This study takes one antibody fragment, a heavy-chain variable domain paired with a light-chain variable domain, and changes it step by step against the N-terminal domain of a BppU family protein from an Acidobacteriota bacterium. No one has made or tested any of these binders; every structure and every binding outcome here is computed. Residues are numbered sequentially along each chain, not by an antibody scheme.

Target sequence: MPAGIYNFTCDQGATFERVIEITNYDDSIVDLSGKTGRMQVRKDIESASALIELTTENNRMTFDSNAGSITLLISAADTAALQFSGIYDLEVVSSDGTVDRVLQGIFDLDENVTT

Starting design, heavy chain then light chain: VH: QVQLQESGPGLVAPSQSLSITCTVSGFSLTSNVVNWVRQPPGKGLEWLGMINHKGLELYNSALKSRLSISKDNSKSQVFLKMNSLHTDDTARYYCARHGNYGMDYWGQGTTVTVSS VL: DIVLTQSPASLSASVGETVTITCRASGNIYADLAWYQQKQGKSPQLLVYYANNLLDGVPSRFSGSGSGTQYSLKINSLQPDDFGSYYCQHDLDETTFGGGTKLEIK

Predicted starting complex, target first:
């Protein structure tokens, strides 16, 4: 199954917070209990390192199993420090190691100041 | 070696303006964020503001009307200006680089005394 | 704006003792909390990031913990070099320091 396509816009210097609702094909709530998540933003496909990583382990991603939702959070300091717009994918990892890619797209910085 | 060094006027009269220069080496201002932090004698740390790699400025909201941060990338210098000084602005002023995990490199600070 | 309240404001302890310093946020900061150490006459130094991660080179007798609005820094088996002031800090929105905790030798 291909990941859903969604593009984010991030205002530099402001806190970035987005709530993503994830549903099964039958519109039932996805069970996120016991699962972890990761989202890497990279400048391009060939980049070896992420511009920023959001995980359930680094407090930039939070699961709400009752709502079937994922909250993405980047501090104002971290949005100010981001160098480039990029591309991302978002993965949910089950306890048995199964990886589901649920979203992908563009992570676009809204840069209000030129250098 | 990452280094930051503050240079300021030492003594300034009330109602005048303060100008402090942070000279950096070992990293580029075109890819790094610099913060300004002050510490009044015997008191705690107070964040003043920052300037990012593209020139975006963020300020302590309580002081914003009196503060201006700018930089010259080619000279590796960041500037802090504070207007309408009060004796309460007497402090040690620091610049600090925001690294991957927080303010990881600090200058030694420069003391500014606001007195008649 | 989310403010940080540190306690105690000052603390006296002997070498070899274990101490805990606390930091309370006025709202959830999602573990976006750092601890800084400042020895007298010196610049601050980053010790802990994201509530519980020690920066490389920080002795393992330091540990951070907490979530939500409540955080702490624990120092086991105090050494002479550990005396000074400690500040918590978040940057979820506007960068904010706690009021500090002065740790003095007893």

In the starting model, the second heavy-chain CDR loop lies across the target's Gln12, Gly13, Ala80, Leu82, Gln83 and Glu111. Heavy-chain Asn52 and His53 hydrogen-bond there through their side chains, Lys54 forms a salt bridge with target Glu111, and Leu56 and Leu58 pack against target Gln12 and Gly13. The light chain covers the other side: Tyr30 and Ala31 rest on target Leu73 and Asn59, Tyr50 meets target Arg60, and Asp91 and Leu92 sit by target Thr15, Leu73, Ala76 and Ala77.

Each variant is built on the running best and compared with it, and replaces it only if it ranks better. Try to answer each question before reading on.

Does heavy-chain Ser31Thr + Lys54Arg leave the predicted binding affinity of the binder intact?

Result: Yes, predicted affinity is intact, and the running best stays. In the first CDR loop, residue 31 uses its backbone to hydrogen-bond target Gln83, and threonine still does. In the second loop, Lys54 gives up its salt bridge with target Glu111; Arg54 still packs there and hydrogen-bonds target Gln12. The likely reason is that the new contacts make up for the old.

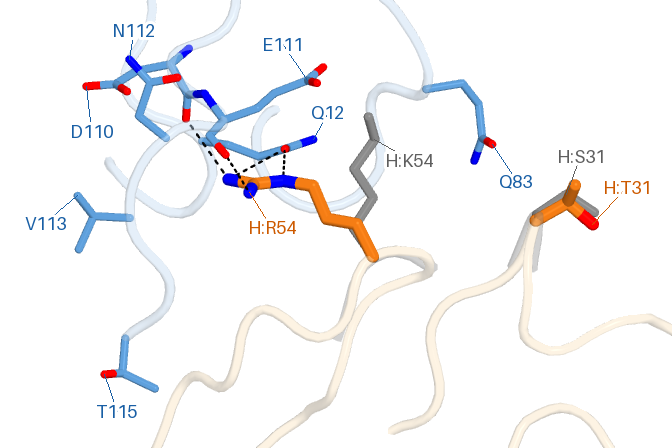
Heavy-chain Ser31Thr + Lys54Arg near target Gln12, Gln83 and Glu111, with the old side chains gray, the new ones orange and the target's residues blue. Throughout, dashed lines are the polar contacts of just the one model drawn; a bond that most other predictions lack is treated as absent in the text.

I would like to ask, if you don't mind, whether heavy-chain Gly55Ala + Leu56Asn is bad news for the predicted binding of the binder.

Result: Yes, it's bad news, with a large predicted loss; the running best stays. Both residues are in the second CDR loop. Gly55 has no lasting contact with the target, while Leu56 packs against target Gln12. The variant has no trustworthy modelled placement, so its new contacts are unknown. Swapping greasy leucine for polar asparagine may be costly, but the pair cannot show which mutation matters.

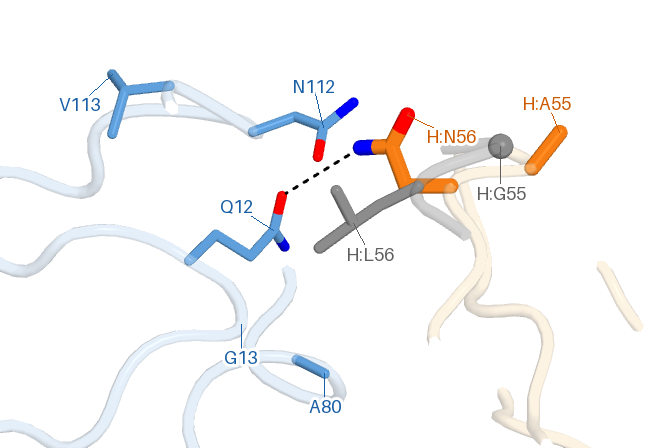
Heavy-chain Gly55Ala + Leu56Asn, with target Gln12, Gly13, Ala80 and Val113.

Does heavy-chain Thr30Tyr + light-chain Ala31Val leave predicted binding intact?

Result: Yes, essentially untouched by prediction, so the running best stays. Heavy-chain residue 30, in the first CDR loop, only grazes target Gln83 as threonine and does no more as tyrosine. Light-chain residue 31, also in a first CDR loop, packs against target Asn59 before and after. Valine is only a little larger than alanine and equally nonpolar, which probably explains why that contact survives.

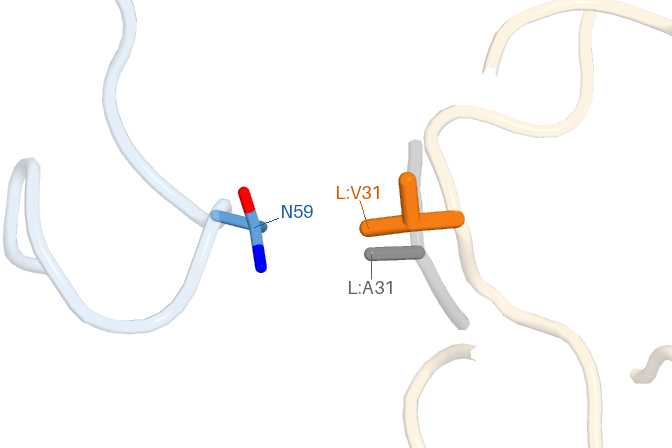
Light-chain Ala31Val beside target Asn59.

Would you be so kind as to tell me whether the heavy-chain Leu56Val variant of this binder is predicted to bind the target more tightly or more loosely than the running best does?

Result: More loosely, unfortunately, and by a large predicted margin; the running best stays. Leu56 packs on target Gln12 from the second CDR loop. With valine, the model finds no placement it can trust. Valine is just as nonpolar but smaller, so the loss suggests that side-chain size matters here, not only greasiness.

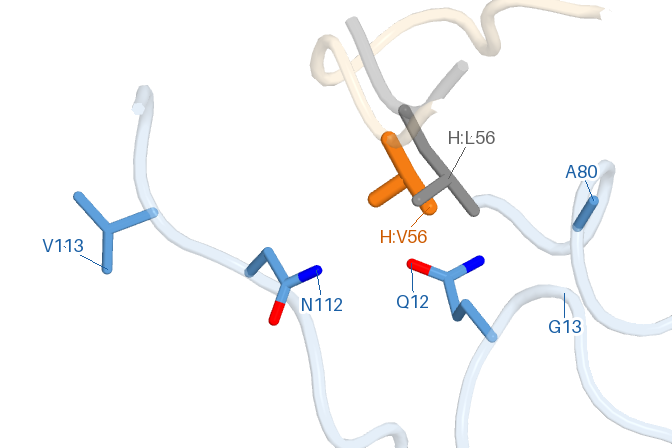
Heavy-chain Leu56Val, with target Gln12, Gly13, Ala80 and Val113.

Would you expect heavy-chain Lys54Ile + light-chain Tyr50Ser to loosen this binder's hold on the target?

Result: No, the predicted hold is unchanged, and the running best stays. Heavy-chain Ile54 cannot keep the salt bridge with target Glu111, though it still packs there. Light-chain Tyr50, in the second CDR loop, packs on and hydrogen-bonds target Arg60; Ser50 has no lasting contact. Presumably neither lost interaction is essential in this model, although one mutation could be masking the other.

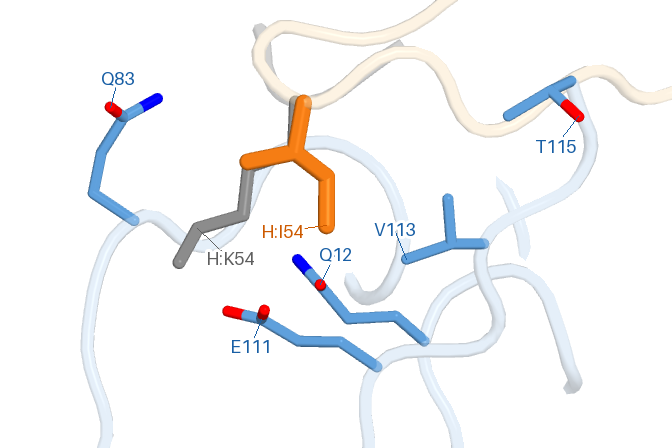
Heavy-chain Lys54Ile, with target Gln12, Gln83 and Glu111.

What does heavy-chain Asn52Leu do to predicted binding?

Result: It weakens predicted binding severely, and the running best stays. Asn52, in the second CDR loop, uses its side chain to hydrogen-bond the backbone of target Ala80. Leucine's side chain cannot form hydrogen bonds, which is the likely problem. No reliable pose emerges for the variant.

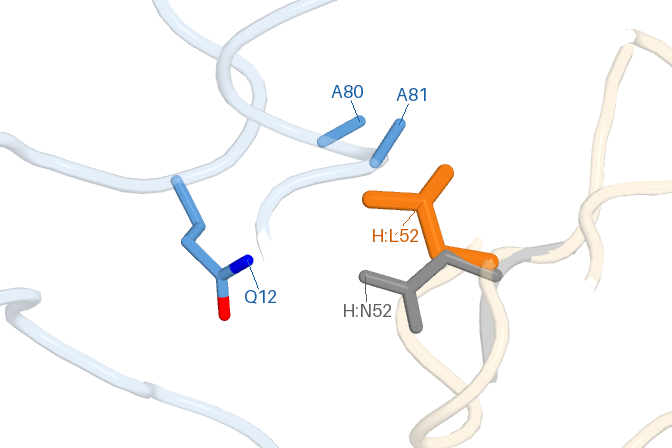
Heavy-chain Asn52Leu laid onto the earlier design's pose, with target Gln12, Ala80 and Ala81.

Does heavy-chain Asn52Tyr + His53Phe leave the predicted binding affinity of the binder intact?

Result: No, predicted affinity drops sharply; the running best stays. Asn52 bonds to the backbone of target Ala80, and its neighbor His53 bonds to the backbone of target Leu82 and to Gln83, also packing on Gln83. The variant's placement is too uncertain to read. Phenylalanine's side chain cannot hydrogen-bond and tyrosine is much bulkier than asparagine, so either change could plausibly hurt.

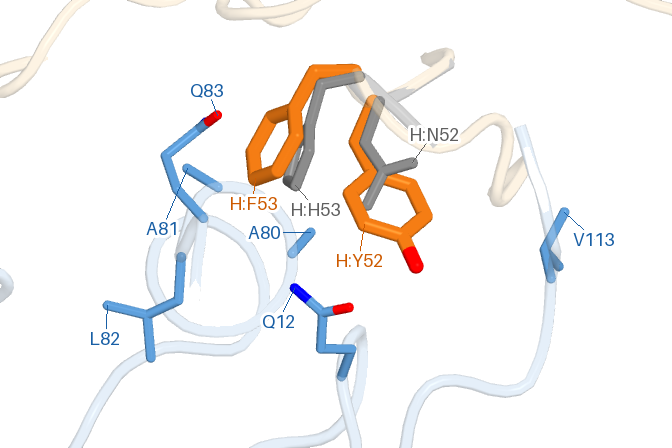
Heavy-chain Asn52Tyr + His53Phe laid onto the earlier design's pose, with target Ala80, Leu82 and Gln83.

I would like to ask, if you don't mind, whether heavy-chain Leu56Tyr is bad news for the predicted binding of the binder.

Result: Yes, it's bad news: the predicted loss is large, and the running best stays. Leu56 packs on target Gln12, and the tyrosine version yields no dependable pose. Tyrosine is larger and carries a polar hydroxyl. As smaller valine also fails here, the spot seems to suit leucine's size closely.

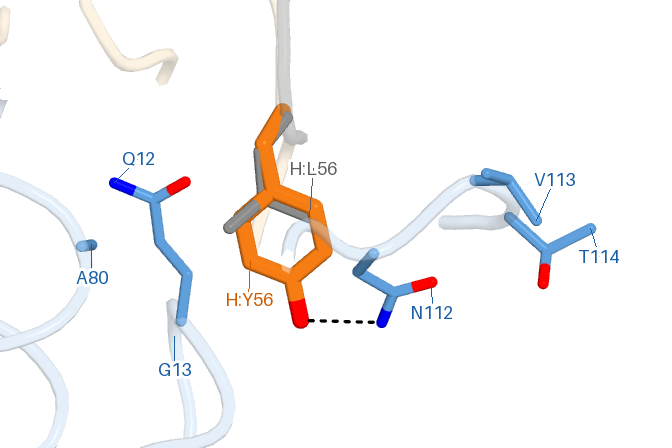
Heavy-chain Leu56Tyr, with target Gln12, Gly13, Ala80 and Val113.

Does heavy-chain His53Trp + Lys54His leave predicted binding intact?

Result: No, it impairs predicted binding badly, and the running best stays. His53 hydrogen-bonds target Leu82's backbone and Gln83, while Lys54 pairs with target Glu111. The model cannot settle the variant on the target. Tryptophan's extra bulk may be the trouble, since position 54 accepts other mutations, but this pair does not prove it.

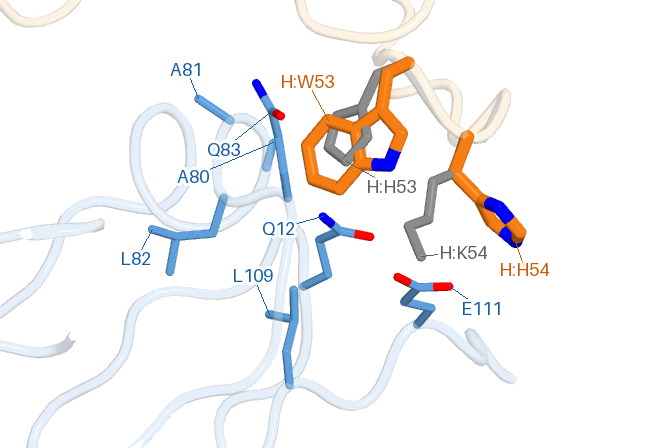
Heavy-chain His53Trp + Lys54His, with target Leu82, Gln83 and Glu111.

Would you be so kind as to tell me whether the heavy-chain Val33Leu + Lys54Asn variant of this binder is predicted to bind the target more tightly or more loosely than the running best does?

Result: More tightly than the reference, a plain predicted gain, so this variant becomes the running best. In the first CDR loop, Val33 packs on target Ala81; Leu33 covers Ala80 too, probably because it is larger. Asn54 replaces the salt bridge with hydrogen bonds to target Gln12 and Glu111. Unchanged heavy-chain Asn52 also gains a bond to Gln12. The two mutations' shares of the gain cannot be separated.

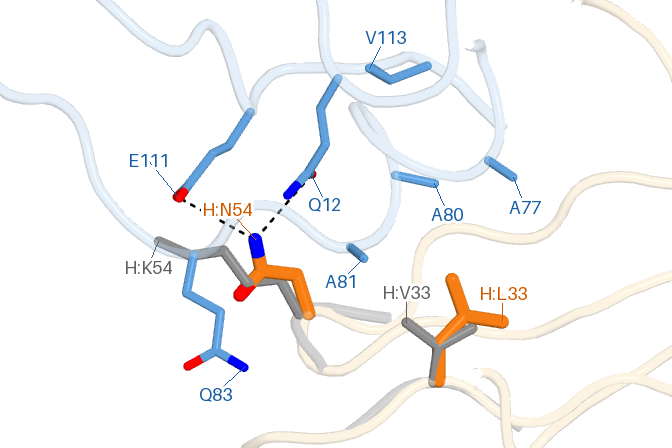
Heavy-chain Val33Leu + Lys54Asn, with target Gln12, Ala80, Ala81 and Glu111.

Would you expect light-chain Leu92Gln to loosen this binder's hold on the target?

Result: Yes, it loosens greatly by prediction; the running best stays. Leu92, in the third CDR loop, packs on target Thr15, Leu73 and Ser75, and its backbone bonds to Thr15 and Ala76. No credible pose is found with glutamine. Putting a polar side chain where a greasy one sat is the likely fault.

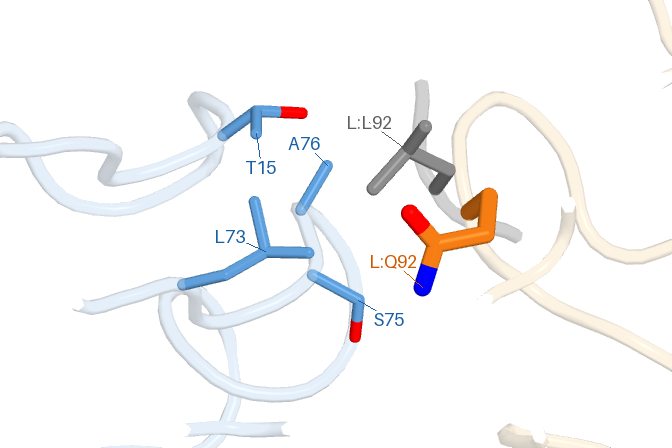
Light-chain Leu92Gln, with target Thr15, Leu73, Ser75 and Ala76.

What does heavy-chain His53Asn + Leu58Phe do to predicted binding?

Result: It weakens predicted binding heavily, and the running best stays. His53 bonds to target Leu82's backbone and packs on Gln83; Leu58, farther along the same loop, packs on target Gly13. The variant's pose is unreliable. Asparagine is smaller than histidine and phenylalanine bulkier than leucine, so either may be at fault.

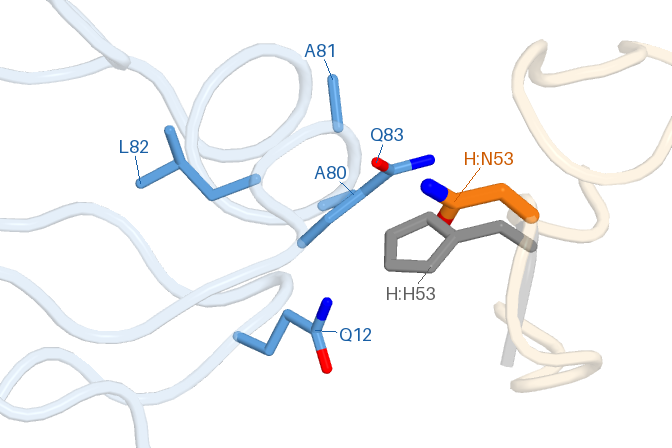
Heavy-chain His53Asn, with target Ala81, Leu82 and Gln83.

Does heavy-chain His98Arg leave the predicted binding affinity of the binder intact?

Result: No, predicted affinity actually increases, a plain gain, and this variant becomes the running best. His98, in the third CDR loop, makes only fleeting contact with target Ala77 and Asp78. Arg98 packs on Ala77 and forms a salt bridge with Asp78. Opposite charges attract, the likely source of the gain, and here a single mutation accounts for it.

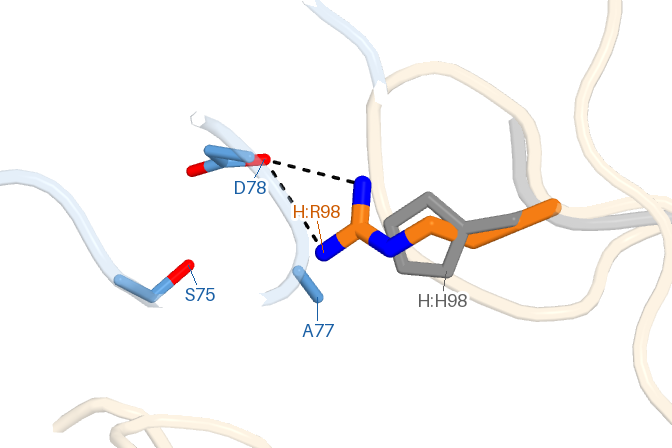
Heavy-chain His98Arg, with target Ser75, Ala77 and Asp78.

I would like to ask, if you don't mind, whether light-chain Leu92Gly is bad news for the predicted binding of the binder.

Result: Yes, it's bad news, with a large predicted loss; the running best stays. Leu92 packs on target Thr15, Leu73 and Ser75. Glycine has no side chain to do this, which probably explains the result. The variant's own pose is not dependable.

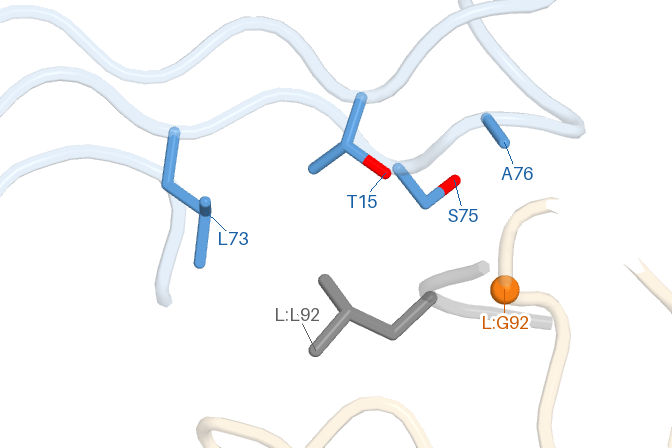
Light-chain Leu92Gly laid onto the earlier design's pose, with target Thr15, Leu73, Ser75 and Ala76.

Does light-chain Asp91Tyr + Leu92Ile leave predicted binding intact?

Result: No, it impairs predicted binding greatly, and the running best stays. Asp91 packs on target Ala77 and shares a backbone-to-backbone hydrogen bond with it; Leu92 packs alongside. No firm pose is available for the variant. Isoleucine stays nonpolar, so tyrosine's bulk at 91 may be to blame, but the pair leaves this open.

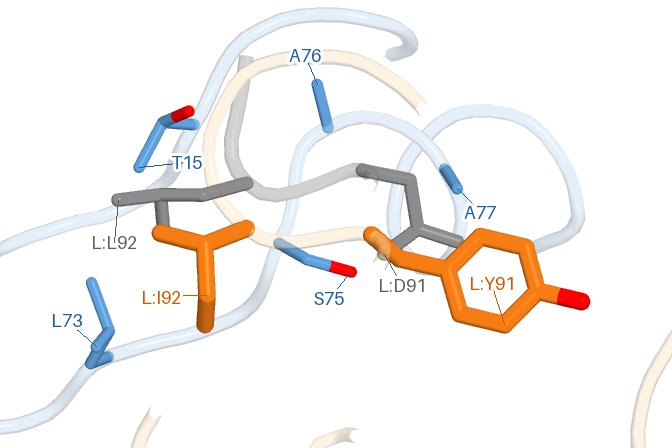
Light-chain Asp91Tyr + Leu92Ile, with target Thr15, Leu73, Ala76 and Ala77.

Would you be so kind as to tell me whether the light-chain Asp32Asn + Leu92Trp variant of this binder is predicted to bind the target more tightly or more loosely than the running best does?

Result: More tightly than the reference, a plain predicted gain, and it becomes the running best. Trp92 keeps its backbone bond to target Ala76 and the packing on Thr15, Leu73 and Ser75, and adds Ile74. It loses the backbone bond to Thr15, and heavy-chain His53 no longer packs on target Ala81. Residue 32, in the first CDR loop, touches the target only lightly before and after. Tryptophan's large aromatic surface probably helps, though the mutations were not separated.

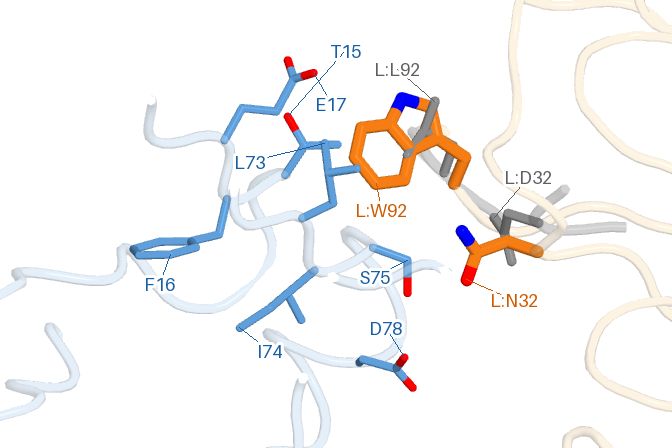
Light-chain Asp32Asn + Leu92Trp, with target Thr15, Leu73, Ile74, Ser75 and Asp78.

That last variant is the overall best. It carries heavy-chain Val33Leu, Lys54Asn and His98Arg with light-chain Asp32Asn and Leu92Trp, and is predicted to bind far better than the starting design.

Final design, heavy chain then light chain: VH: QVQLQESGPGLVAPSQSLSITCTVSGFSLTSNLVNWVRQPPGKGLEWLGMINHNGLELYNSALKSRLSISKDNSKSQVFLKMNSLHTDDTARYYCARRGNYGMDYWGQGTTVTVSS VL: DIVLTQSPASLSASVGETVTITCRASGNIYANLAWYQQKQGKSPQLLVYYANNLLDGVPSRFSGSGSGTQYSLKINSLQPDDFGSYYCQHDWDETTFGGGTKLEIK

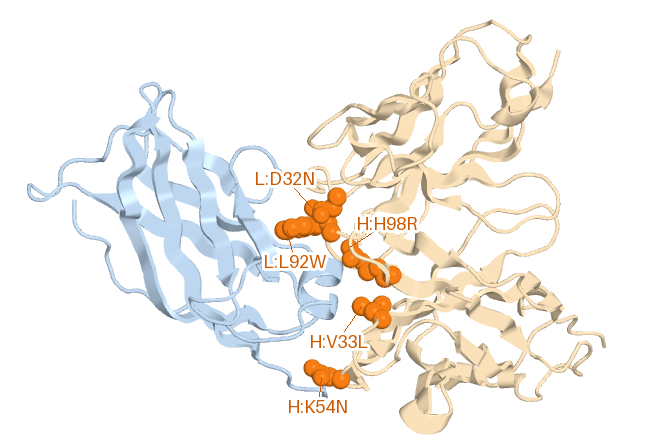
The whole final complex, with the target pale blue, the binder pale orange and the side chains that differ from the start as orange spheres.

What, then, does this target want from a binder? The predictions favor a closely fitted second heavy-chain CDR loop. Position 56 calls for leucine: valine and tyrosine each fail alone, and asparagine fails alongside Gly55Ala. Position 52 favors asparagine, which can bond to target Ala80's backbone; leucine fails alone, and tyrosine fails in a pair. Histidine is the safer choice at 53, but its replacements were only tried with other mutations, so that lesson is tentative, as is keeping Leu58.

Position 54 is more forgiving. Arginine and isoleucine hold steady in pairs, and asparagine belongs to an improved pair; histidine appears only in a failed one. Leucine at heavy-chain 33 is promising for covering target Ala80 and Ala81, though its own effect is unproven.

The clearest single gain is a positive charge at heavy-chain 98, facing target Asp78. At light-chain 92, the predictions favor a large nonpolar side chain against target Thr15, Leu73 and Ser75: tryptophan appears in an improved pair, while polar glutamine and bare glycine fail alone. Isoleucine's failure beside Asp91Tyr remains ambiguous, so keeping Asp91 is prudent rather than proven. Heavy-chain 30 and 31 and light-chain 31 and 50 tolerate the mutations tried, so they look like poor places to seek large gains.